The target is a VapC family toxin from a Geminicoccus type II toxin-antitoxin system: MVVDASVAIGAFMPDEPPRARILLSEAAAAGPLYAPAYWSAEVASGFLAAERRLRFTSAHMSAAFASLNELNVNIDMNTPMIAFGPLVHLARQHRLSVYDAGYLELAMRLTVPLLTFDRALARAADAQGVHVPLQ

The starting binder is a nanobody: QVQLQESGGGLVQAGGSLRLSCVASGRTAGLGQFVWFRQAPGKERKFVAAIYRRGTLYAESVKGRFTISRDNAKNTVHLQMNSLKPEDTAVYYCHSVETESLEEYWGKGTQVTVSS

A model of the two together, with the target as the first chain:
């Protein structure tokens, strides 16, 4: 299953309901997790933004990084060549950021579901036949 | 350990057609997508078309003229190129990523030349 940054960030927000944590835990139990190479930078950026807004402490961040490492997310290292070809065209077709298109392209290429809270990305995934298991 | 081999390039008059093939050999069961790129002399390599298990993508410049298809039984991808223009002149490369290893593979390319 491909995991976007929004789900990973939400799983560790202490002031949010446990929905993202439950979904991420269930996805990890069901099989391998995948993400594009920039996923880690997006997640770290989201945690840092939350810390700066006093929603997230440095202790929360350390615990979150340890937990994410234990998930053993498989990182796709082929993003640069895919970024200049299919990603730009997929992003244009669905009016997505190139970063969001990267999650969708990876799910299409691996033929696996996509875990996301982003409604625009979920609509694009549905149009491409990629299952989004958020209900 | 995947090898990709393109064929079907050549010289054709503007308005003509060519059909490119890319044959995959080796550990091909995990090839979840194929991409055609092209590179004109002195230019960057550019996206042409991609095929996934469900769906295809096309560069705007080729949409309606080119059709990508795959024959999974033969591990072969085709690019049907109709209404060719001189701007389509390039070396065409086949590309894929093996899903288990996440390793990328490239063919050596096939030359397409469209004369006016």

Residues are numbered sequentially along each chain, not by an antibody scheme. The site is largely helical, and includes target residues Asn78 to Leu90, a second stretch from Glu105 to Thr111, and strand residues around Asp76. Every structure here is predicted, and every outcome is computed from a predicted interface rather than measured. Each mutant is made from and compared with the template, the best design so far, which at first is the starting nanobody.

Q: What does Y52W, in the binder's CDR2, do to the complex?

A: It is predicted to destabilize it. Binder Tyr52 hydrogen-bonds to target Glu105 and rests against Glu105, Met108 and Arg109. With tryptophan, the nanobody cannot be placed reliably, perhaps because the larger ring suits this spot less well.

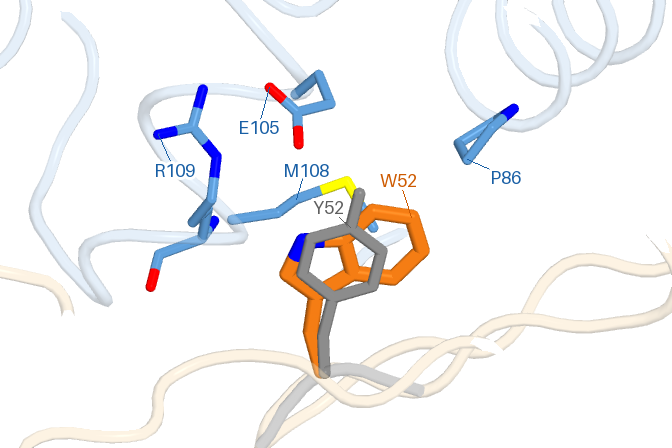
Y52W is shown with the old side chain in gray, the new one in orange, and target Pro86, Glu105, Met108 and Arg109 in blue. In every panel, a dashed line is a polar contact in that particular model; some don't hold up in repeat predictions, and the text doesn't count them.

Q: How does E104L, which trades an acid for a hydrophobic side chain in CDR3, fare?

A: This swap is predicted to destabilize the complex. Binder Glu104 only grazes target Asn78 and Met81, yet the leucine mutant has no dependable binding mode. Such faint contacts do not explain the loss.

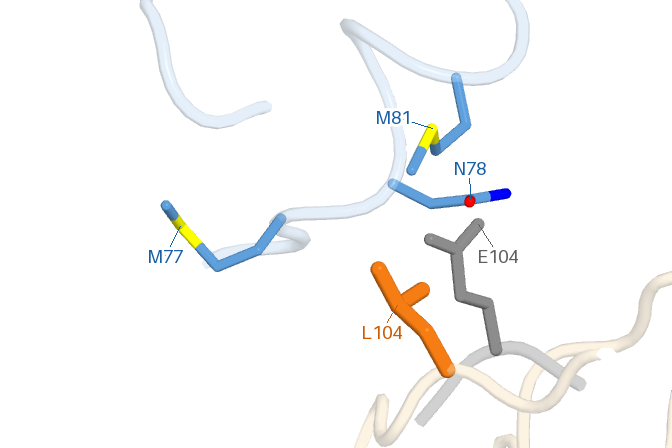
E104L is shown with target Met77, Asn78 and Met81.

Q: What follows from T99L, also in CDR3?

A: The prediction is a less stable complex. Binder Thr99 lies against target Leu110. Leucine might seem a natural partner there, but the mutant's placement becomes uncertain, so threonine's small size or its hydroxyl may matter.

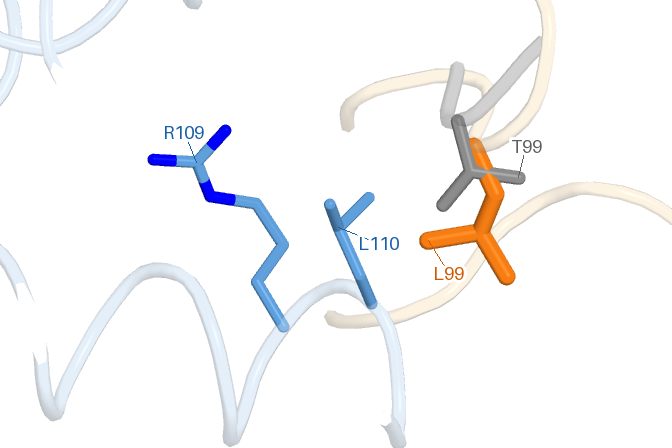
T99L is shown with target Arg109 and Leu110.

Q: What happens when Q33D puts a negative charge in CDR1?

A: Destabilization is predicted. Binder Gln33 leans on target Arg109, with which aspartate could in principle form a salt bridge. No trustworthy arrangement emerges, however, so the new contacts are unknown.

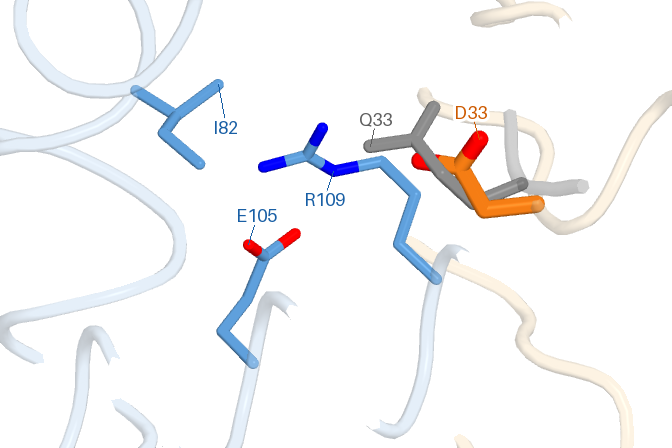
Q33D is shown with target Ile82, Glu105 and Arg109.

Q: How does the complex respond to L102F in CDR3?

A: The swap is predicted to stabilize it greatly, and this mutant becomes the template. Binder Leu102 touches target Asp76 and makes a backbone hydrogen bond to Asn78. Phe102 lacks that bond here but spreads across target Tyr34, Ile75 and Asp76, while binder Phe37 gains contact with target Gly85. The ring probably fits the strand surface better than leucine does.

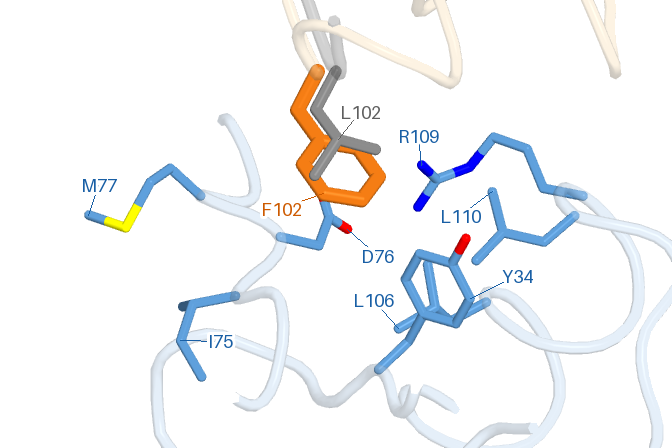
L102F is shown with target Tyr34, Ile75, Asp76, Met77, Leu106, Arg109 and Leu110.

Q: With Phe102 in the template, what does Q33D do?

A: It is again predicted to destabilize the complex. This time the contacts can be read: binder Asp33 still meets target Arg109, but sits close to target Glu105. Repulsion between the two acids is a likely cost that neutral glutamine avoids.

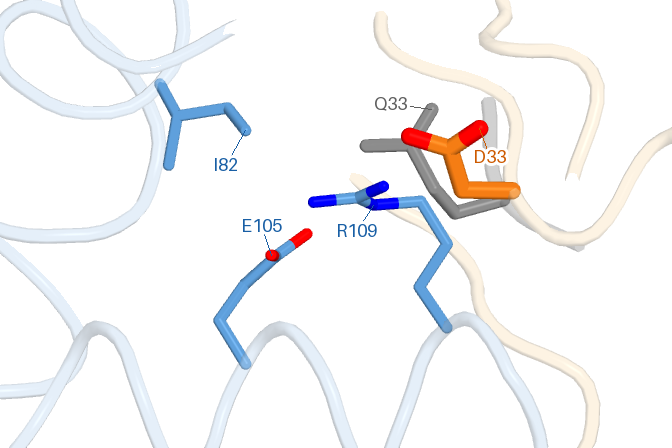
Q33D is shown beside target Ile82, Glu105 and Arg109.

Q: What comes of Y58F, which removes a hydroxyl from CDR2?

A: Predicted stability is about the same, and the template stays. Either ring merely brushes target His89, so the hydroxyl appears to contribute little.

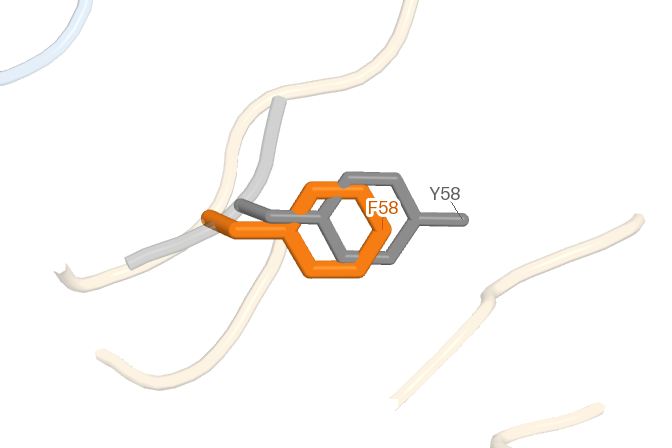
Y58F is shown with no target residue near enough to draw.

Q: How does Y52N, a smaller polar side chain in CDR2, fare?

A: It is predicted to destabilize the complex severely, and no reliable pose is found. Asparagine can form hydrogen bonds, but is probably too short to replace tyrosine's link to target Glu105 or to cover Met108 and Arg109.

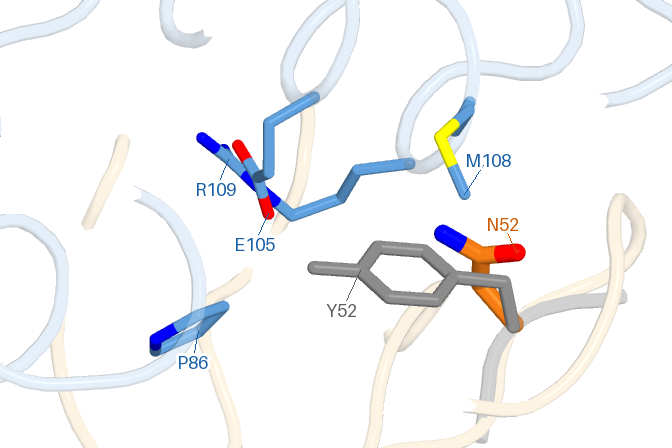
Y52N is laid onto the template's pose, with target Pro86, Glu105, Met108 and Arg109.

Q: What does Y52W do in the template that carries Phe102?

A: A large destabilization is predicted. Binder Trp52 keeps tyrosine's partners, including the hydrogen bond to target Glu105, and adds target Pro86. Binder Gln33 also gains a hydrogen bond to that glutamate. These contacts do not explain the result, a reminder that more contacts need not mean a better fit.

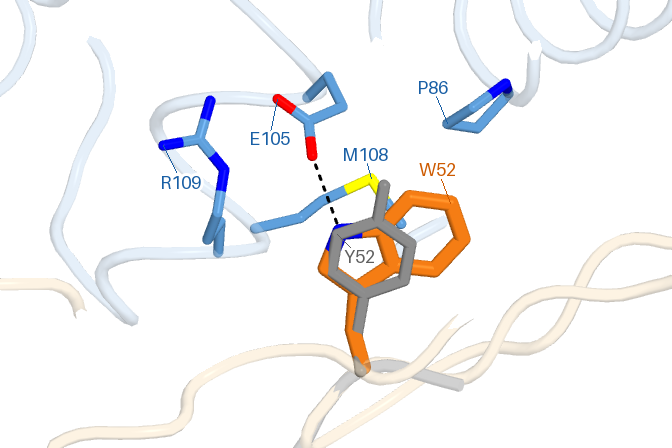
Y52W is shown beside target Pro86, Glu105, Met108 and Arg109.

Q: What is the effect of Y52M, a flexible hydrophobic replacement?

A: The complex is predicted to be far less stable, with the nanobody's position unresolved. Methionine lacks both the flat ring that covers target Met108 and Arg109 and the hydroxyl that reaches Glu105, and either loss could matter.

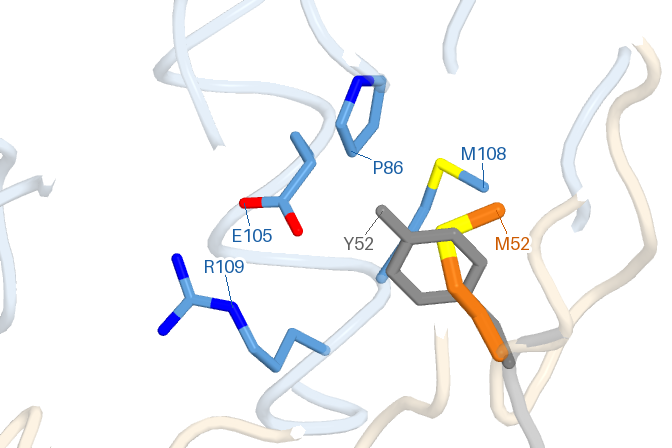
Y52M is laid onto the template's pose, with target Pro86, Glu105, Met108 and Arg109.

Q: What happens when F102I exchanges a CDR3 ring for a branched side chain?

A: Predicted stability hardly moves, so Phe102 is kept. Binder Ile102 meets target Met77 instead of Tyr34, Ile75 and Asp76. Binder Val35 gains contact with target Pro86, and binder Thr99 hydrogen-bonds to target Arg109 and, through the backbone, Asn78. Meanwhile binder Trp106 loses target Met81. The gains seem to offset the losses, so an aromatic ring is not essential here.

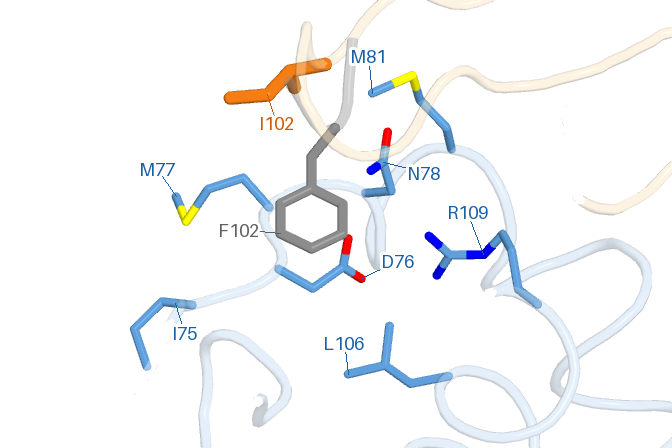
F102I is shown with target Ile75, Asp76, Met77, Asn78, Met81, Leu106 and Arg109.

Q: What does Y52F, which keeps the CDR2 ring without its hydroxyl, do?

A: It is predicted to destabilize the complex sharply, leaving no credible binding mode. Because only the hydroxyl is removed, this is the clearest sign that tyrosine's hydrogen bond to target Glu105 matters.

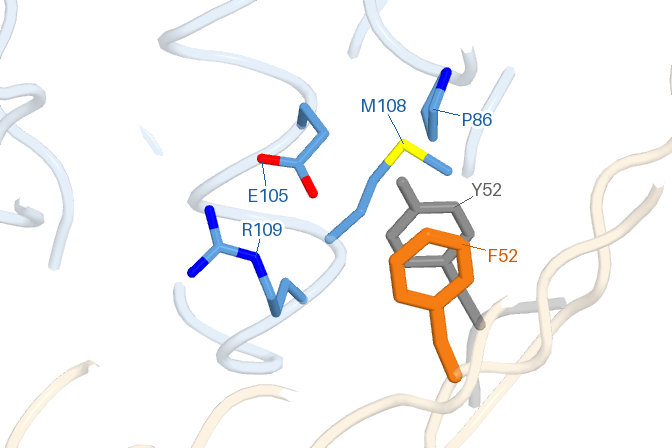
Y52F is shown with target Pro86, Glu105, Met108 and Arg109.

Q: How does L57I, a swap between isomers in CDR2, fare?

A: It is predicted neither to stabilize nor to destabilize the complex appreciably, and it is not adopted. Binder Leu57 sits against target Pro86 and Leu90, whereas isoleucine meets His89 and Leu90. One modest packing contact apparently substitutes for another.

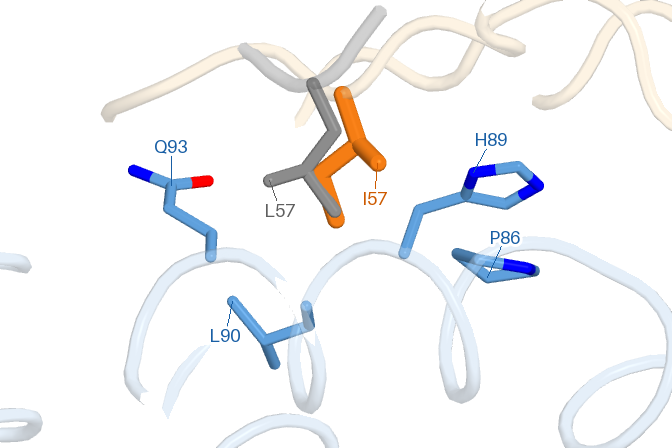
L57I is shown with target Pro86, His89, Leu90 and Gln93.

Q: What results from shortening a CDR3 acid with E104D?

A: The computed stability is essentially unchanged, and the template stands. Binder Glu104 has no persistent target contact in this template, and aspartate only skims target Asn78 and Met81. Neither acid seems to offer much.

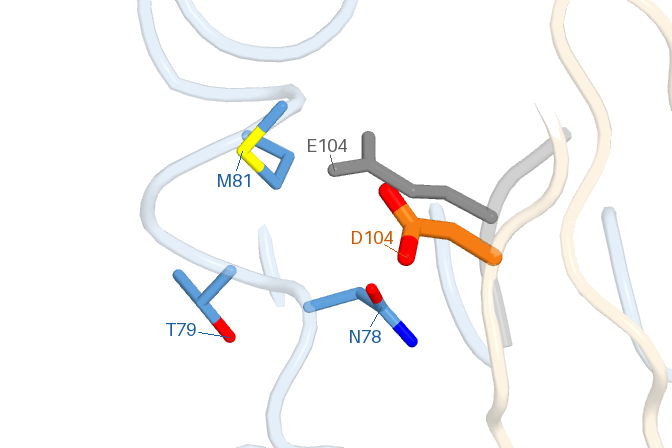
E104D is shown with target Asn78, Thr79 and Met81.

Q: What does H95Y, at the base of CDR3, do?

A: It is predicted to stabilize the complex, and it joins Phe102 in the template. Binder His95 has no lasting target contact, while tyrosine reaches target Ile82. The longer aromatic side chain plausibly covers enough hydrophobic surface to outweigh the lost contact between binder Phe37 and target Gly85.

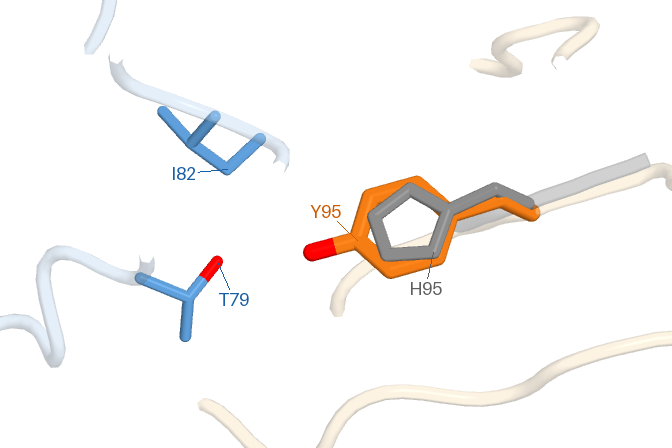
H95Y is shown with target Thr79 and Ile82.

Q: How does the complex respond when E104A trims a CDR3 side chain to a methyl group?

A: Stabilization is predicted, and the swap is carried forward. In the Tyr95 template, binder Glu104 touches and hydrogen-bonds to target Thr79, whereas alanine scarcely reaches target Asn78. However, binder Phe102 gains contact with target Asn74 and a backbone hydrogen bond to Asn78, and binder Val97 shifts from target Arg109 to Asn78. A small side chain may let the loop settle. That would fit the earlier results with aspartate and bulky leucine, although their templates differ.

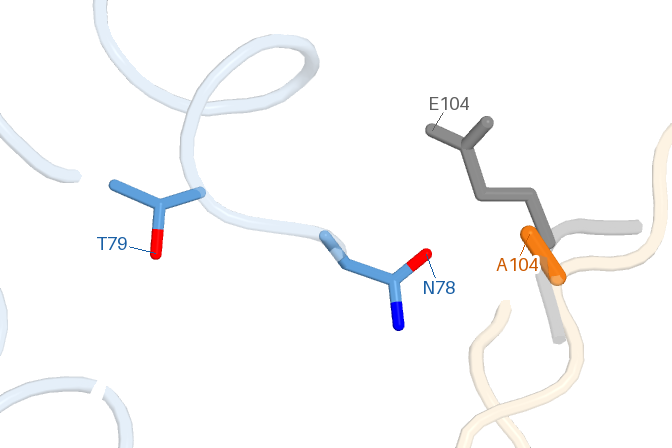
E104A is shown with target Asn78 and Thr79.

Q: What happens when Y52R brings a positive charge to CDR2?

A: The swap is predicted to destabilize the complex heavily. Arginine could in principle pair with target Glu105, but no convincing pose appears. Losing tyrosine's ring and placing a like charge near target Arg109 are both possible causes.

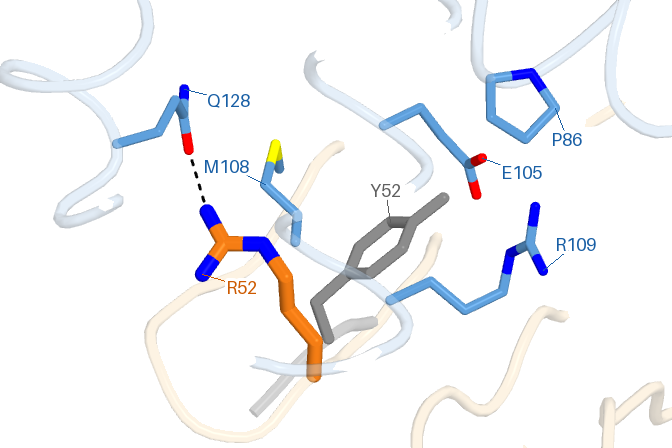
Y52R is shown with target Pro86, Glu105, Met108, Arg109 and Gln128.

Q: What is the effect of L57Y, which places a polar ring in CDR2?

A: A less stable complex is predicted, so leucine stays. Binder Tyr57 gives up target Pro86, keeps Leu90, adds His89 and Met108, and hydrogen-bonds to Gln128. Elsewhere, binder Gln33 loses the hydrogen bond to target Glu105 that it has in this template. The bulkier ring may win its contacts by disturbing more valuable ones.

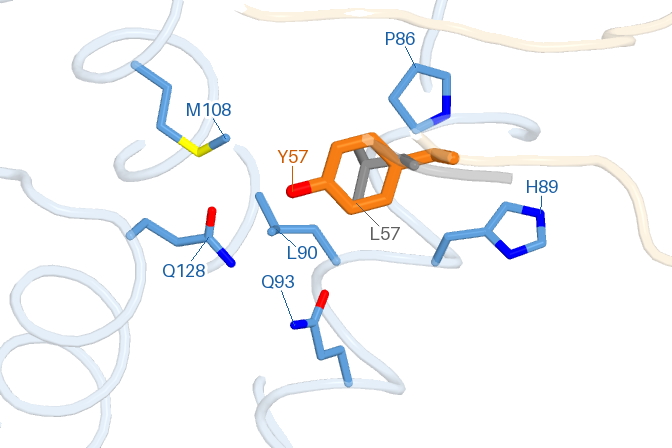
L57Y is shown with target Pro86, His89, Leu90, Gln93, Met108 and Gln128.

The best design carries L102F, H95Y and E104A, and is predicted to form a far more stable complex than the starting nanobody, with a confidently modelled interface: QVQLQESGGGLVQAGGSLRLSCVASGRTAGLGQFVWFRQAPGKERKFVAAIYRRGTLYAESVKGRFTISRDNAKNTVHLQMNSLKPEDTAVYYCYSVETESFEAYWGKGTQVTVSS

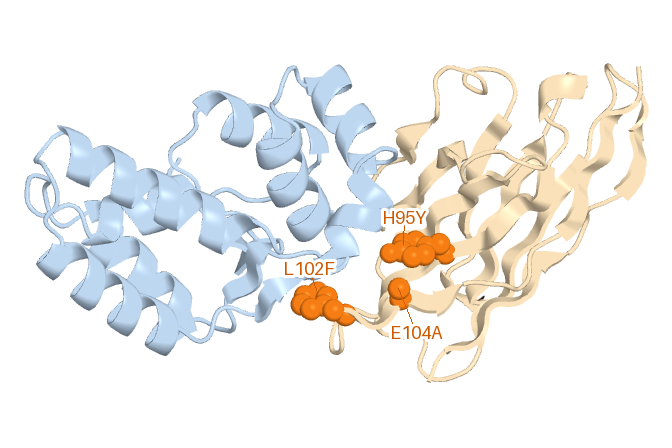
The whole final complex is shown with the target in pale blue, the binder in pale orange, and the side chains that differ from the start as orange spheres.

Against this target, the predictions favor tyrosine at binder position 52, where it hydrogen-bonds to target Glu105 and covers Met108 and Arg109. None of the replacements tried matches it. They also favor neutral glutamine at binder position 33, beside the same glutamate, and a medium aliphatic side chain at 57, against target Leu90.

In CDR3, the predictions favor phenylalanine at 102, spanning target Tyr34, Asn74 to Asp76, Leu106 and Leu110, with isoleucine comparable in the template where it is tried. They prefer tyrosine at binder position 95, which meets target Ile82 at first and Met81 in the final design, along with threonine at binder position 99 and a small alanine at 104. The binder's unchanged Phe47, Arg53, Val97 and Trp106 complete the interface, though no swap tests them. The binder choices to avoid, by these predictions, are an acid at 33, tyrosine at 57, leucine at 99 or 104, and above all the loss of Tyr52.